The target is an Fe-S metabolism associated domain-containing protein from Actinomycetes.

Target sequence: MTVLPHDPSSDTPHLPEALLELVQDLADLSPTERMDLLTELADELPPPPPQLAGDPGFERVEECQSPVNVLAQVRDETVSMHVEAPPSATATRALAAILREGVDGEPVAAVLALPADLPLRLGLEGTVSPLRLGGMAGMLARVQRQVRTATR

Starting minibinder: SEELLRLIEEMREKAERMAEEGLLEVAEIAFSLLDEAERIVREIEDPAEIYEEIHRRVRKLPFIFGDLMDRFYAELERMIEEAANN

This is the structural model for those sequences.
Amino acid sequence: MTVLPHDPSSDTPHLPEALLELVQDLADLSPTERMDLLTELADELPPPPPQLAGDPGFERVEECQSPVNVLAQVRDETVSMHVEAPPSATATRALAAILREGVDGEPVAAVLALPADLPLRLGLEGTVSPLRLGGMAGMLARVQRQVRTATR
Amino acid sequence: SEELLRLIEEMREKAERMAEEGLLEVAEIAFSLLDEAERIVREIEDPAEIYEEIHRRVRKLPFIFGDLMDRFYAELERMIEEAANN
Repeated sequence: MTVLPHDPSSDTPHLPEALLELVQDLADLSPTERMDLLTELADELPPPPPQLAGDPGFERVEECQSPVNVLAQVRDETVSMHVEAPPSATATRALAAILREGVDGEPVAAVLALPADLPLRLGLEGTVSPLRLGGMAGMLARVQRQVRTATR
Repeated sequence: SEELLRLIEEMREKAERMAEEGLLEVAEIAFSLLDEAERIVREIEDPAEIYEEIHRRVRKLPFIFGDLMDRFYAELERMIEEAANN
């Protein structure tokens, strides 16, 4: 499967290796162990660098009830992803951390190739509510739009 | 508060339905966390302290419960603001 910048037309979407490893890890865990891992991911979600505080490019993720904002930037065809989320938004923070595994530090082409149904490919139905998975889909859509805009 | 306890009970009812649908391990996790959430709400009067204990002890609830847990935090934040403007 070949992915090129700004060529959406012919290649089948796929998950990057980091996300495939995470999906395999989650599949091997019990629900209790999954929630423990997800909680660790939520705690490890870094805040945005201080120099990005208040950046007007941060976009509210309307699918999230908590005040969650995302910013994707492109430098040298490499994407960076930043998330503002309150500590109480444990589930959203965990899903944002997972999304960052497939986005942050990745080439533009790889980020744009991420499938829109990525949240459904994580195997988290039954453990994580559909509302939370919808929030992750909202984050992805906004990140991809911001990346497209930045590369025009 | 009465509203926080009502929301906890609504989450219990949903967890019972999860158990009926075969999600037994997730439902057992939910019952345990909701029992703890109820103790926190009943034993602590300061809503800011309730917030901290909910986050520290039962922060897995938002994985299991979307809308109901969001409403729980919204009510708790309202109570904190009300206490600050007292």

All structures and effects described here were computed, and none has been confirmed by experiment.

Round 1 put R17E/Y51F into the binder and gave higher predicted affinity. Position 17, in helix 1, had no stable target contact with either side chain. In helix 3, Y51 had hydrogen-bonded to the target's S88, whereas F51, lacking the hydroxyl, packed against it. Binder Y73 lost its own packing on S88. The hydrogen bond appeared dispensable, though neither substitution can be credited alone. This variant became the parent sequence.

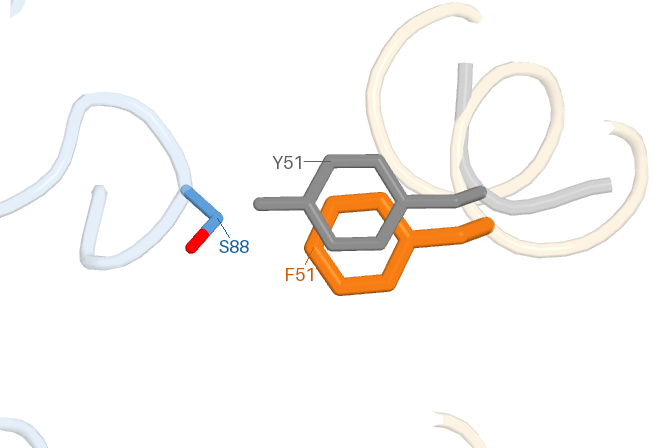
Y51F beside target S88, with the old side chain in gray, the new one in orange and target residues in blue. Dashes in these pictures mark polar contacts in a single prediction; the text follows the consensus of the predictions, so the two can differ.

In round 2, I29F made predicted affinity much lower. I29, in helix 2, had rested against target P31, T32 and M35. The phenylalanine kept T32 and M35 but lost P31, and binder L23 came away from target G126. Despite new packing by binder F63 and Y73, a rigid ring probably suited this patch less well than a compact, branched side chain.

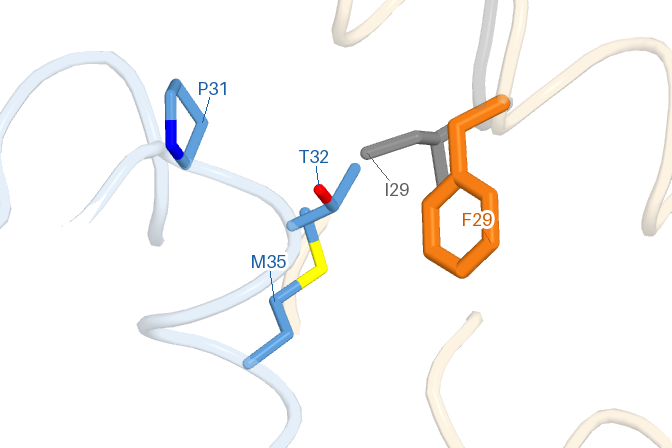
I29F with target P31, T32 and M35.

Round 3 tried P62G/D70A, and predicted affinity fell sharply. G62, in helix 3, preserved the proline's backbone hydrogen bond to target R132. A70, in helix 4, still touched target Q65 but could not form the aspartate's salt bridge with R132. The backbone of binder F65 also lost its hydrogen bond to that arginine. A weaker hold on R132 was a plausible cause, although the two changes were not separated here.

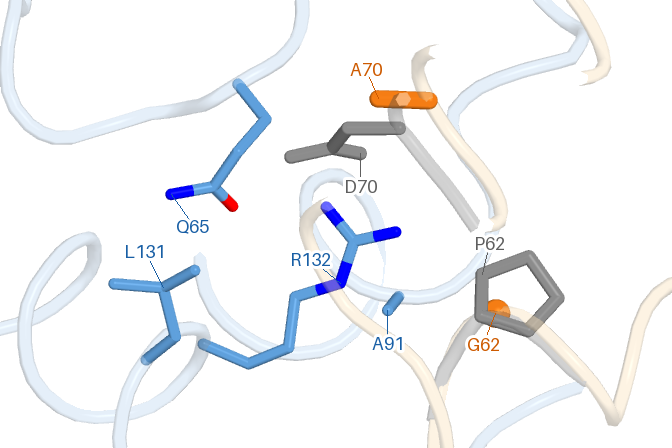
P62G/D70A with target Q65, A91, L131 and R132.

L33G, in round 4, lowered predicted affinity. Neither residue at this helix 2 position made a lasting target contact, though binder K60 stopped packing against target D36 and binder F63 picked up target V128. The effect was presumably indirect, since glycine tends to destabilize helices and removes a side chain that may support the fold.

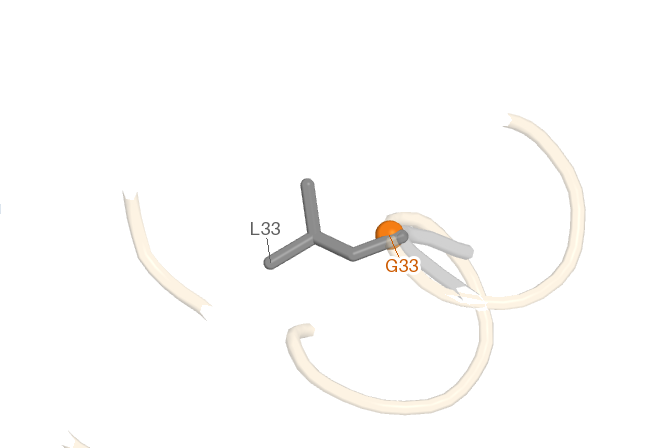
L33G, with no target residue near enough to be drawn.

Predicted affinity was far lower with R59M/F63Y in round 5, and the binder could not be placed reliably on the target. In the parent sequence, both helix 3 residues had been well engaged. R59 lay against target T39 and formed a salt bridge with D43. F63 nestled among target L38, T90, A91 and A94, its backbone hydrogen-bonded to that of S129. Methionine removed the charge and tyrosine brought a hydroxyl to a largely nonpolar pocket, so either could have been responsible.

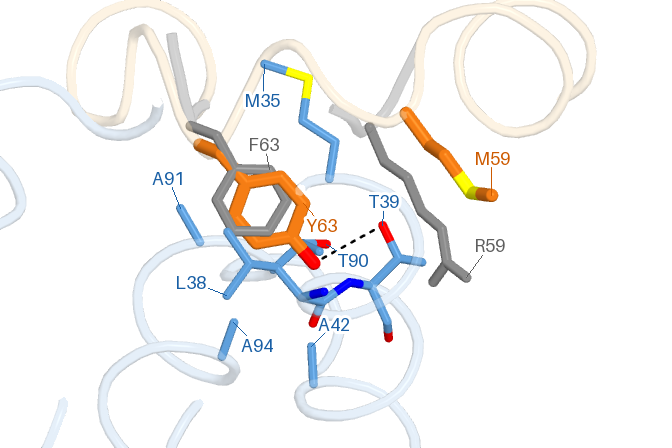
R59M/F63Y with target residues including L38, T39, T90, A91 and A94.

Round 6 tested D70E, which also gave much lower predicted affinity. No trustworthy binding mode emerged, so the new contacts were unknown. Glutamate keeps the charge but is one methylene longer, suggesting that D70's fit against target Q65 and R132 depended on reach as well as charge.

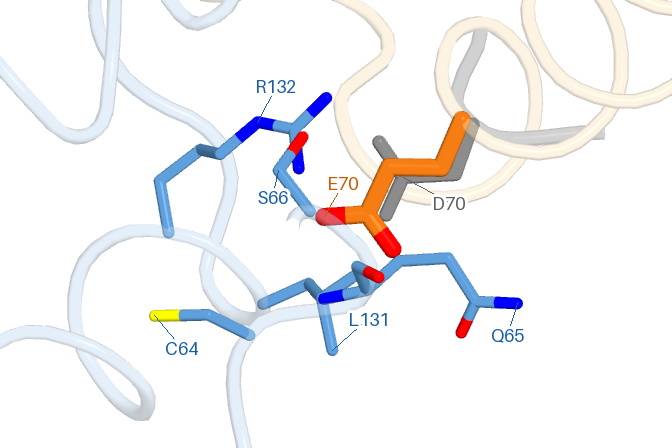
D70E, laid onto the earlier design's pose, near target Q65, L131 and R132.

With K60E in round 7, predicted affinity dropped steeply and the binder's placement became uncertain. K60, in helix 3, had packed against target M35 and D36 while forming a salt bridge with D36. Reversing the charge would be expected to turn that attraction into repulsion.

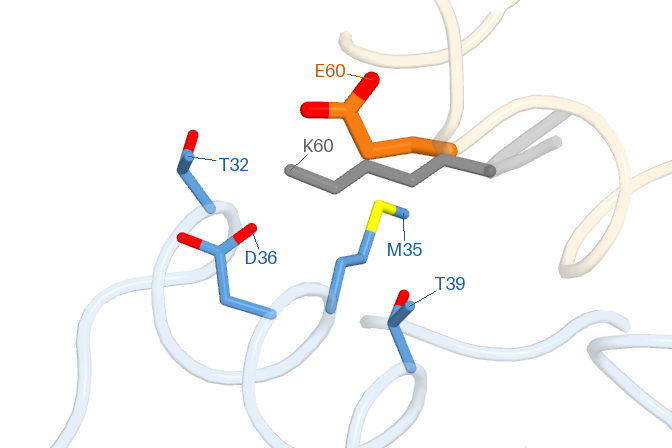
K60E with target T32, M35, D36 and T39.

Round 8 combined F63L/D67N and left predicted affinity far lower, with no dependable model of the complex. D67, in helix 4, had only grazed target L131, whereas F63 had occupied the pocket around target L38 and A94. Leucine may have been too small to fill it, but a contribution from D67N could not be excluded.

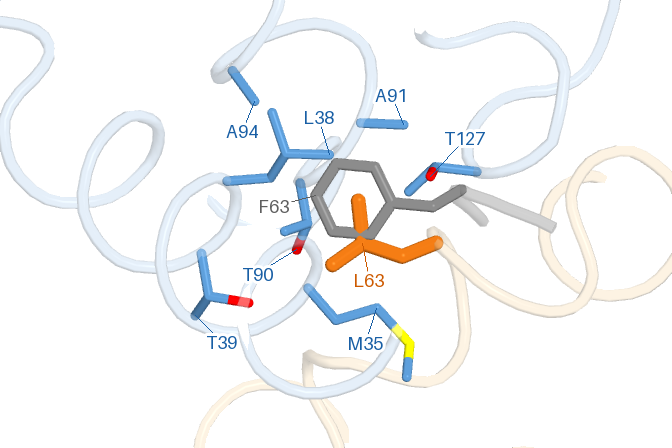
F63L with target residues including L38, T90, A91 and A94.

A large fall in predicted affinity followed D70W in round 9. The model again settled on no convincing arrangement. Tryptophan is bulky and cannot form a salt bridge with target R132, which, together with the alanine and glutamate variants, pointed to a need for a short acidic side chain.

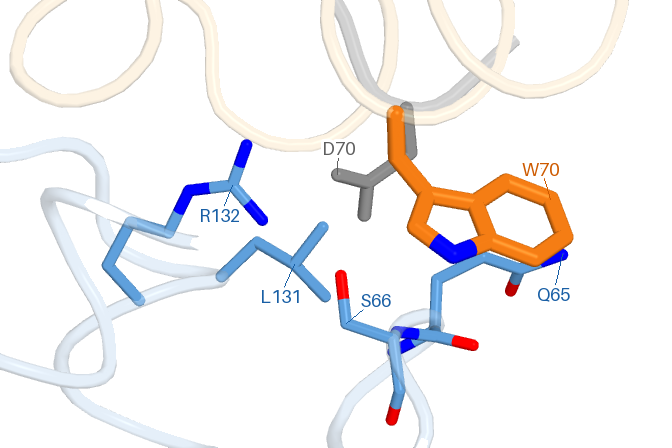
D70W, laid onto the earlier design's pose, near target Q65, L131 and R132.

In round 10, K60R gave much lower predicted affinity. Arginine kept the packing on target M35 and the salt bridge with D36, losing only the packing against D36. That modest change did not explain so large an effect. Perhaps the broad guanidinium group fitted less well than lysine's slim tip, but positive charge alone was evidently not enough.

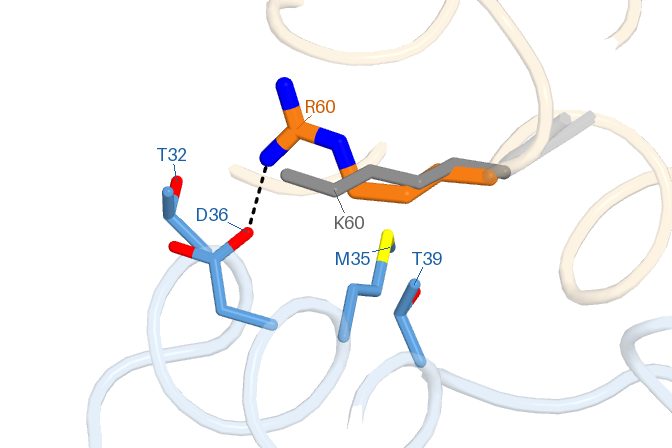
K60R with target T32, M35, D36 and T39.

Round 11 introduced V26L/K60T, and predicted affinity was again far lower. There was no reliable complex to inspect. V26, in helix 2, had touched target P31, where leucine would add bulk, and threonine at 60 could not replace the salt bridge to target D36. The other results at 60 made K60T the likelier culprit, without clearing V26L.

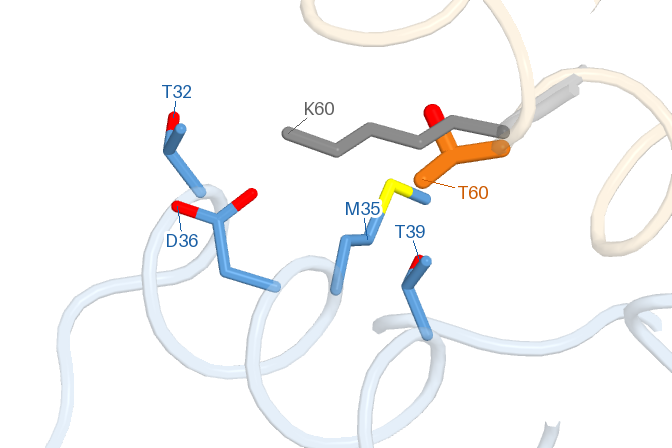
K60T with target T32, M35, D36 and T39.

Predicted affinity was higher with P62G/D67S in round 12. G62 retained the backbone hydrogen bond to target R132, and S67, like the aspartate, only brushed target L131. Binder R59 gained packing against target T90. Removing proline's constraint may have let helix 3 settle, but the gain belonged to the pair. Because glycine was tolerated here, D70A looked more likely to have caused the loss in round 3. Both substitutions joined the parent sequence.

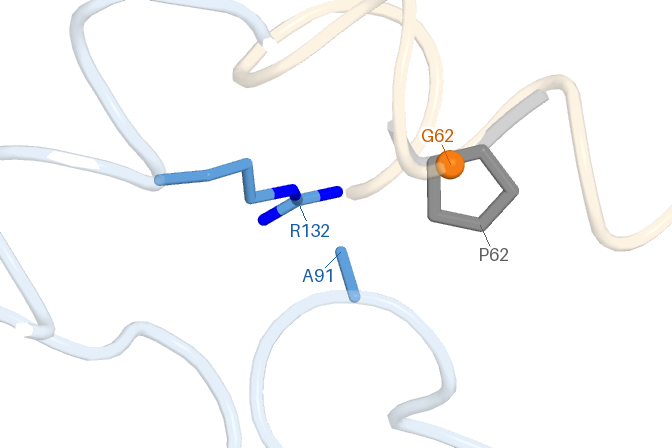
P62G with target A91 and R132.

R59N, in round 13, made predicted affinity much lower. Arginine had packed against target T39 and T90 and paired with D43, while the short, neutral asparagine kept only T90. Binder L23 and F63 also lost contact with target G126 and T39, respectively. As with the methionine variant, losing a long, positively charged side chain was a likely cause.

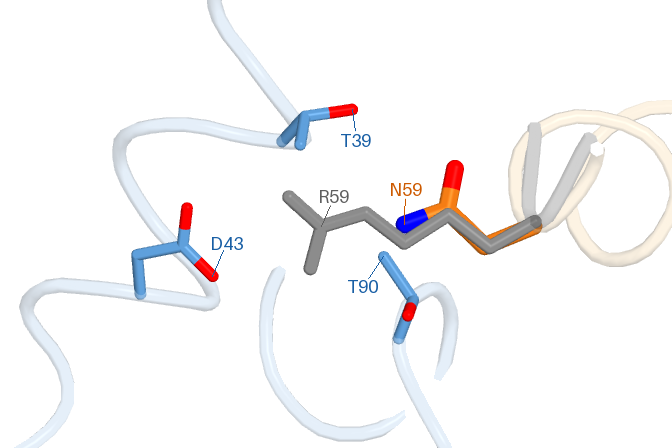
R59N with target T39, D43 and T90.

Round 14 tried I64V and left predicted affinity essentially unchanged. Both branched side chains packed from helix 3 against target M35, so isoleucine's extra carbon seemed to add little. The parent sequence kept I64.

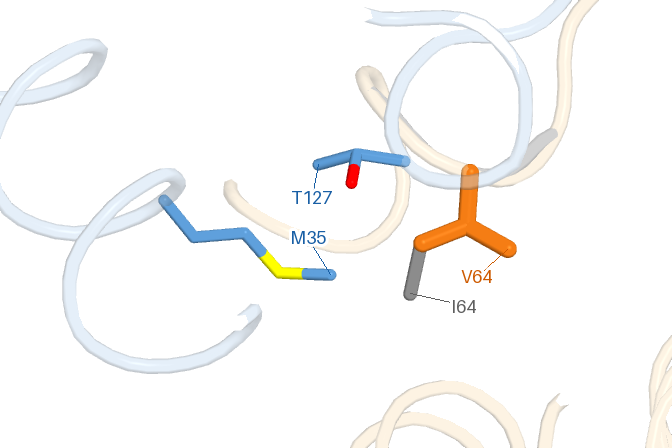
I64V with target M35 and T127.

For G66D/Y73I in round 15, predicted affinity stayed about the same. In helix 4, G66 had made only light contact with target S129, L131 and R132, whereas D66 packed against all three and hydrogen-bonded to S129. Binder S67 gained a hydrogen bond to target Q65, and position 73 just skimmed target S88 with either residue. The added contacts brought no net benefit, possibly because burying a charge or losing the tyrosine offset them. Neither substitution was kept.

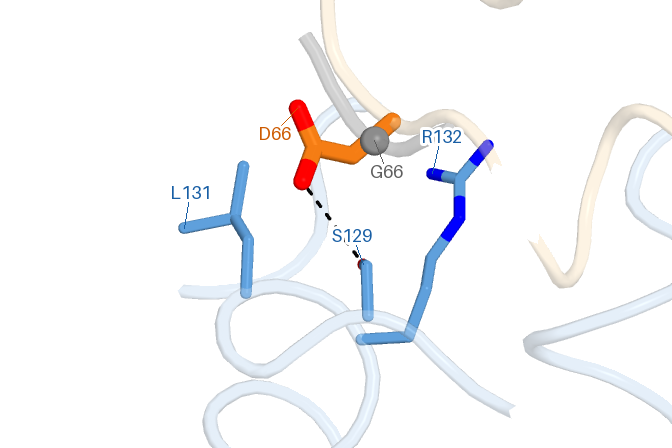
G66D with target S129, L131 and R132.

Round 16 made G62D, and predicted affinity rose. The aspartate preserved the backbone hydrogen bond to target R132, added a salt bridge with it, and hydrogen-bonded to the backbone of target T90 and A91. Those residues begin a helix, where free backbone NH groups welcome a carboxylate, so one short side chain probably satisfied both the helix end and the arginine. D62 was carried forward.

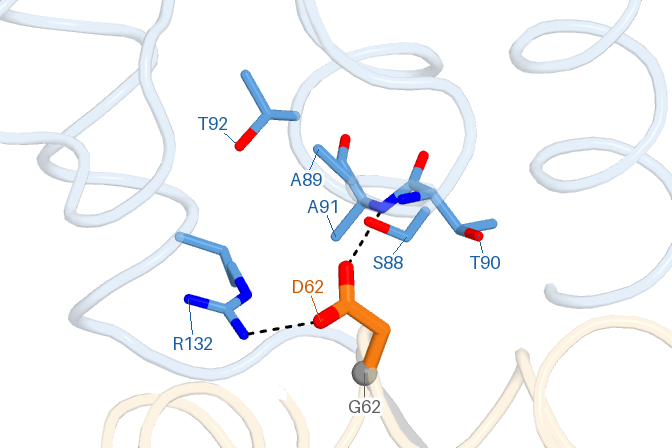
G62D with target residues including T90, A91 and R132.

That variant was the best overall. It carried R17E/Y51F/P62D/D67S relative to the start, with much higher predicted affinity and a confidently modelled interface.

Final sequence: SEELLRLIEEMREKAEEMAEEGLLEVAEIAFSLLDEAERIVREIEDPAEIFEEIHRRVRKLDFIFGSLMDRFYAELERMIEEAANN

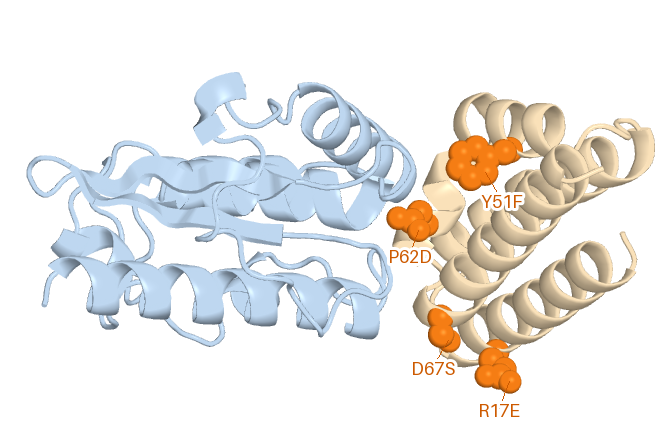
The final complex, with the target in pale blue, the binder in pale orange and side chains that differ from the start as orange spheres.

Overall, the predictions favored a nonpolar center flanked by closely fitted charges. Binder F63 filled the pocket formed by target L38, T39, T90, A91, A94 and V128, and both replacements scored poorly, though each came with a second substitution. On one side, the target's D43 and D36 were best met by arginine at binder position 59 and lysine at 60. On the other, aspartates at 62 and 70 held target R132, helped by the binder's backbone. Compact aliphatic residues at 26, 29 and 64 covered the target's P31, T32 and M35, with valine as acceptable as isoleucine at 64. Phenylalanine sufficed at 51, beside target S88.

The predictions disfavored an aromatic ring at 29, glycine at 33, and removing or reversing the paired charges. Even the charge-preserving D70E and K60R fared badly, so side-chain length and shape appeared to matter alongside charge.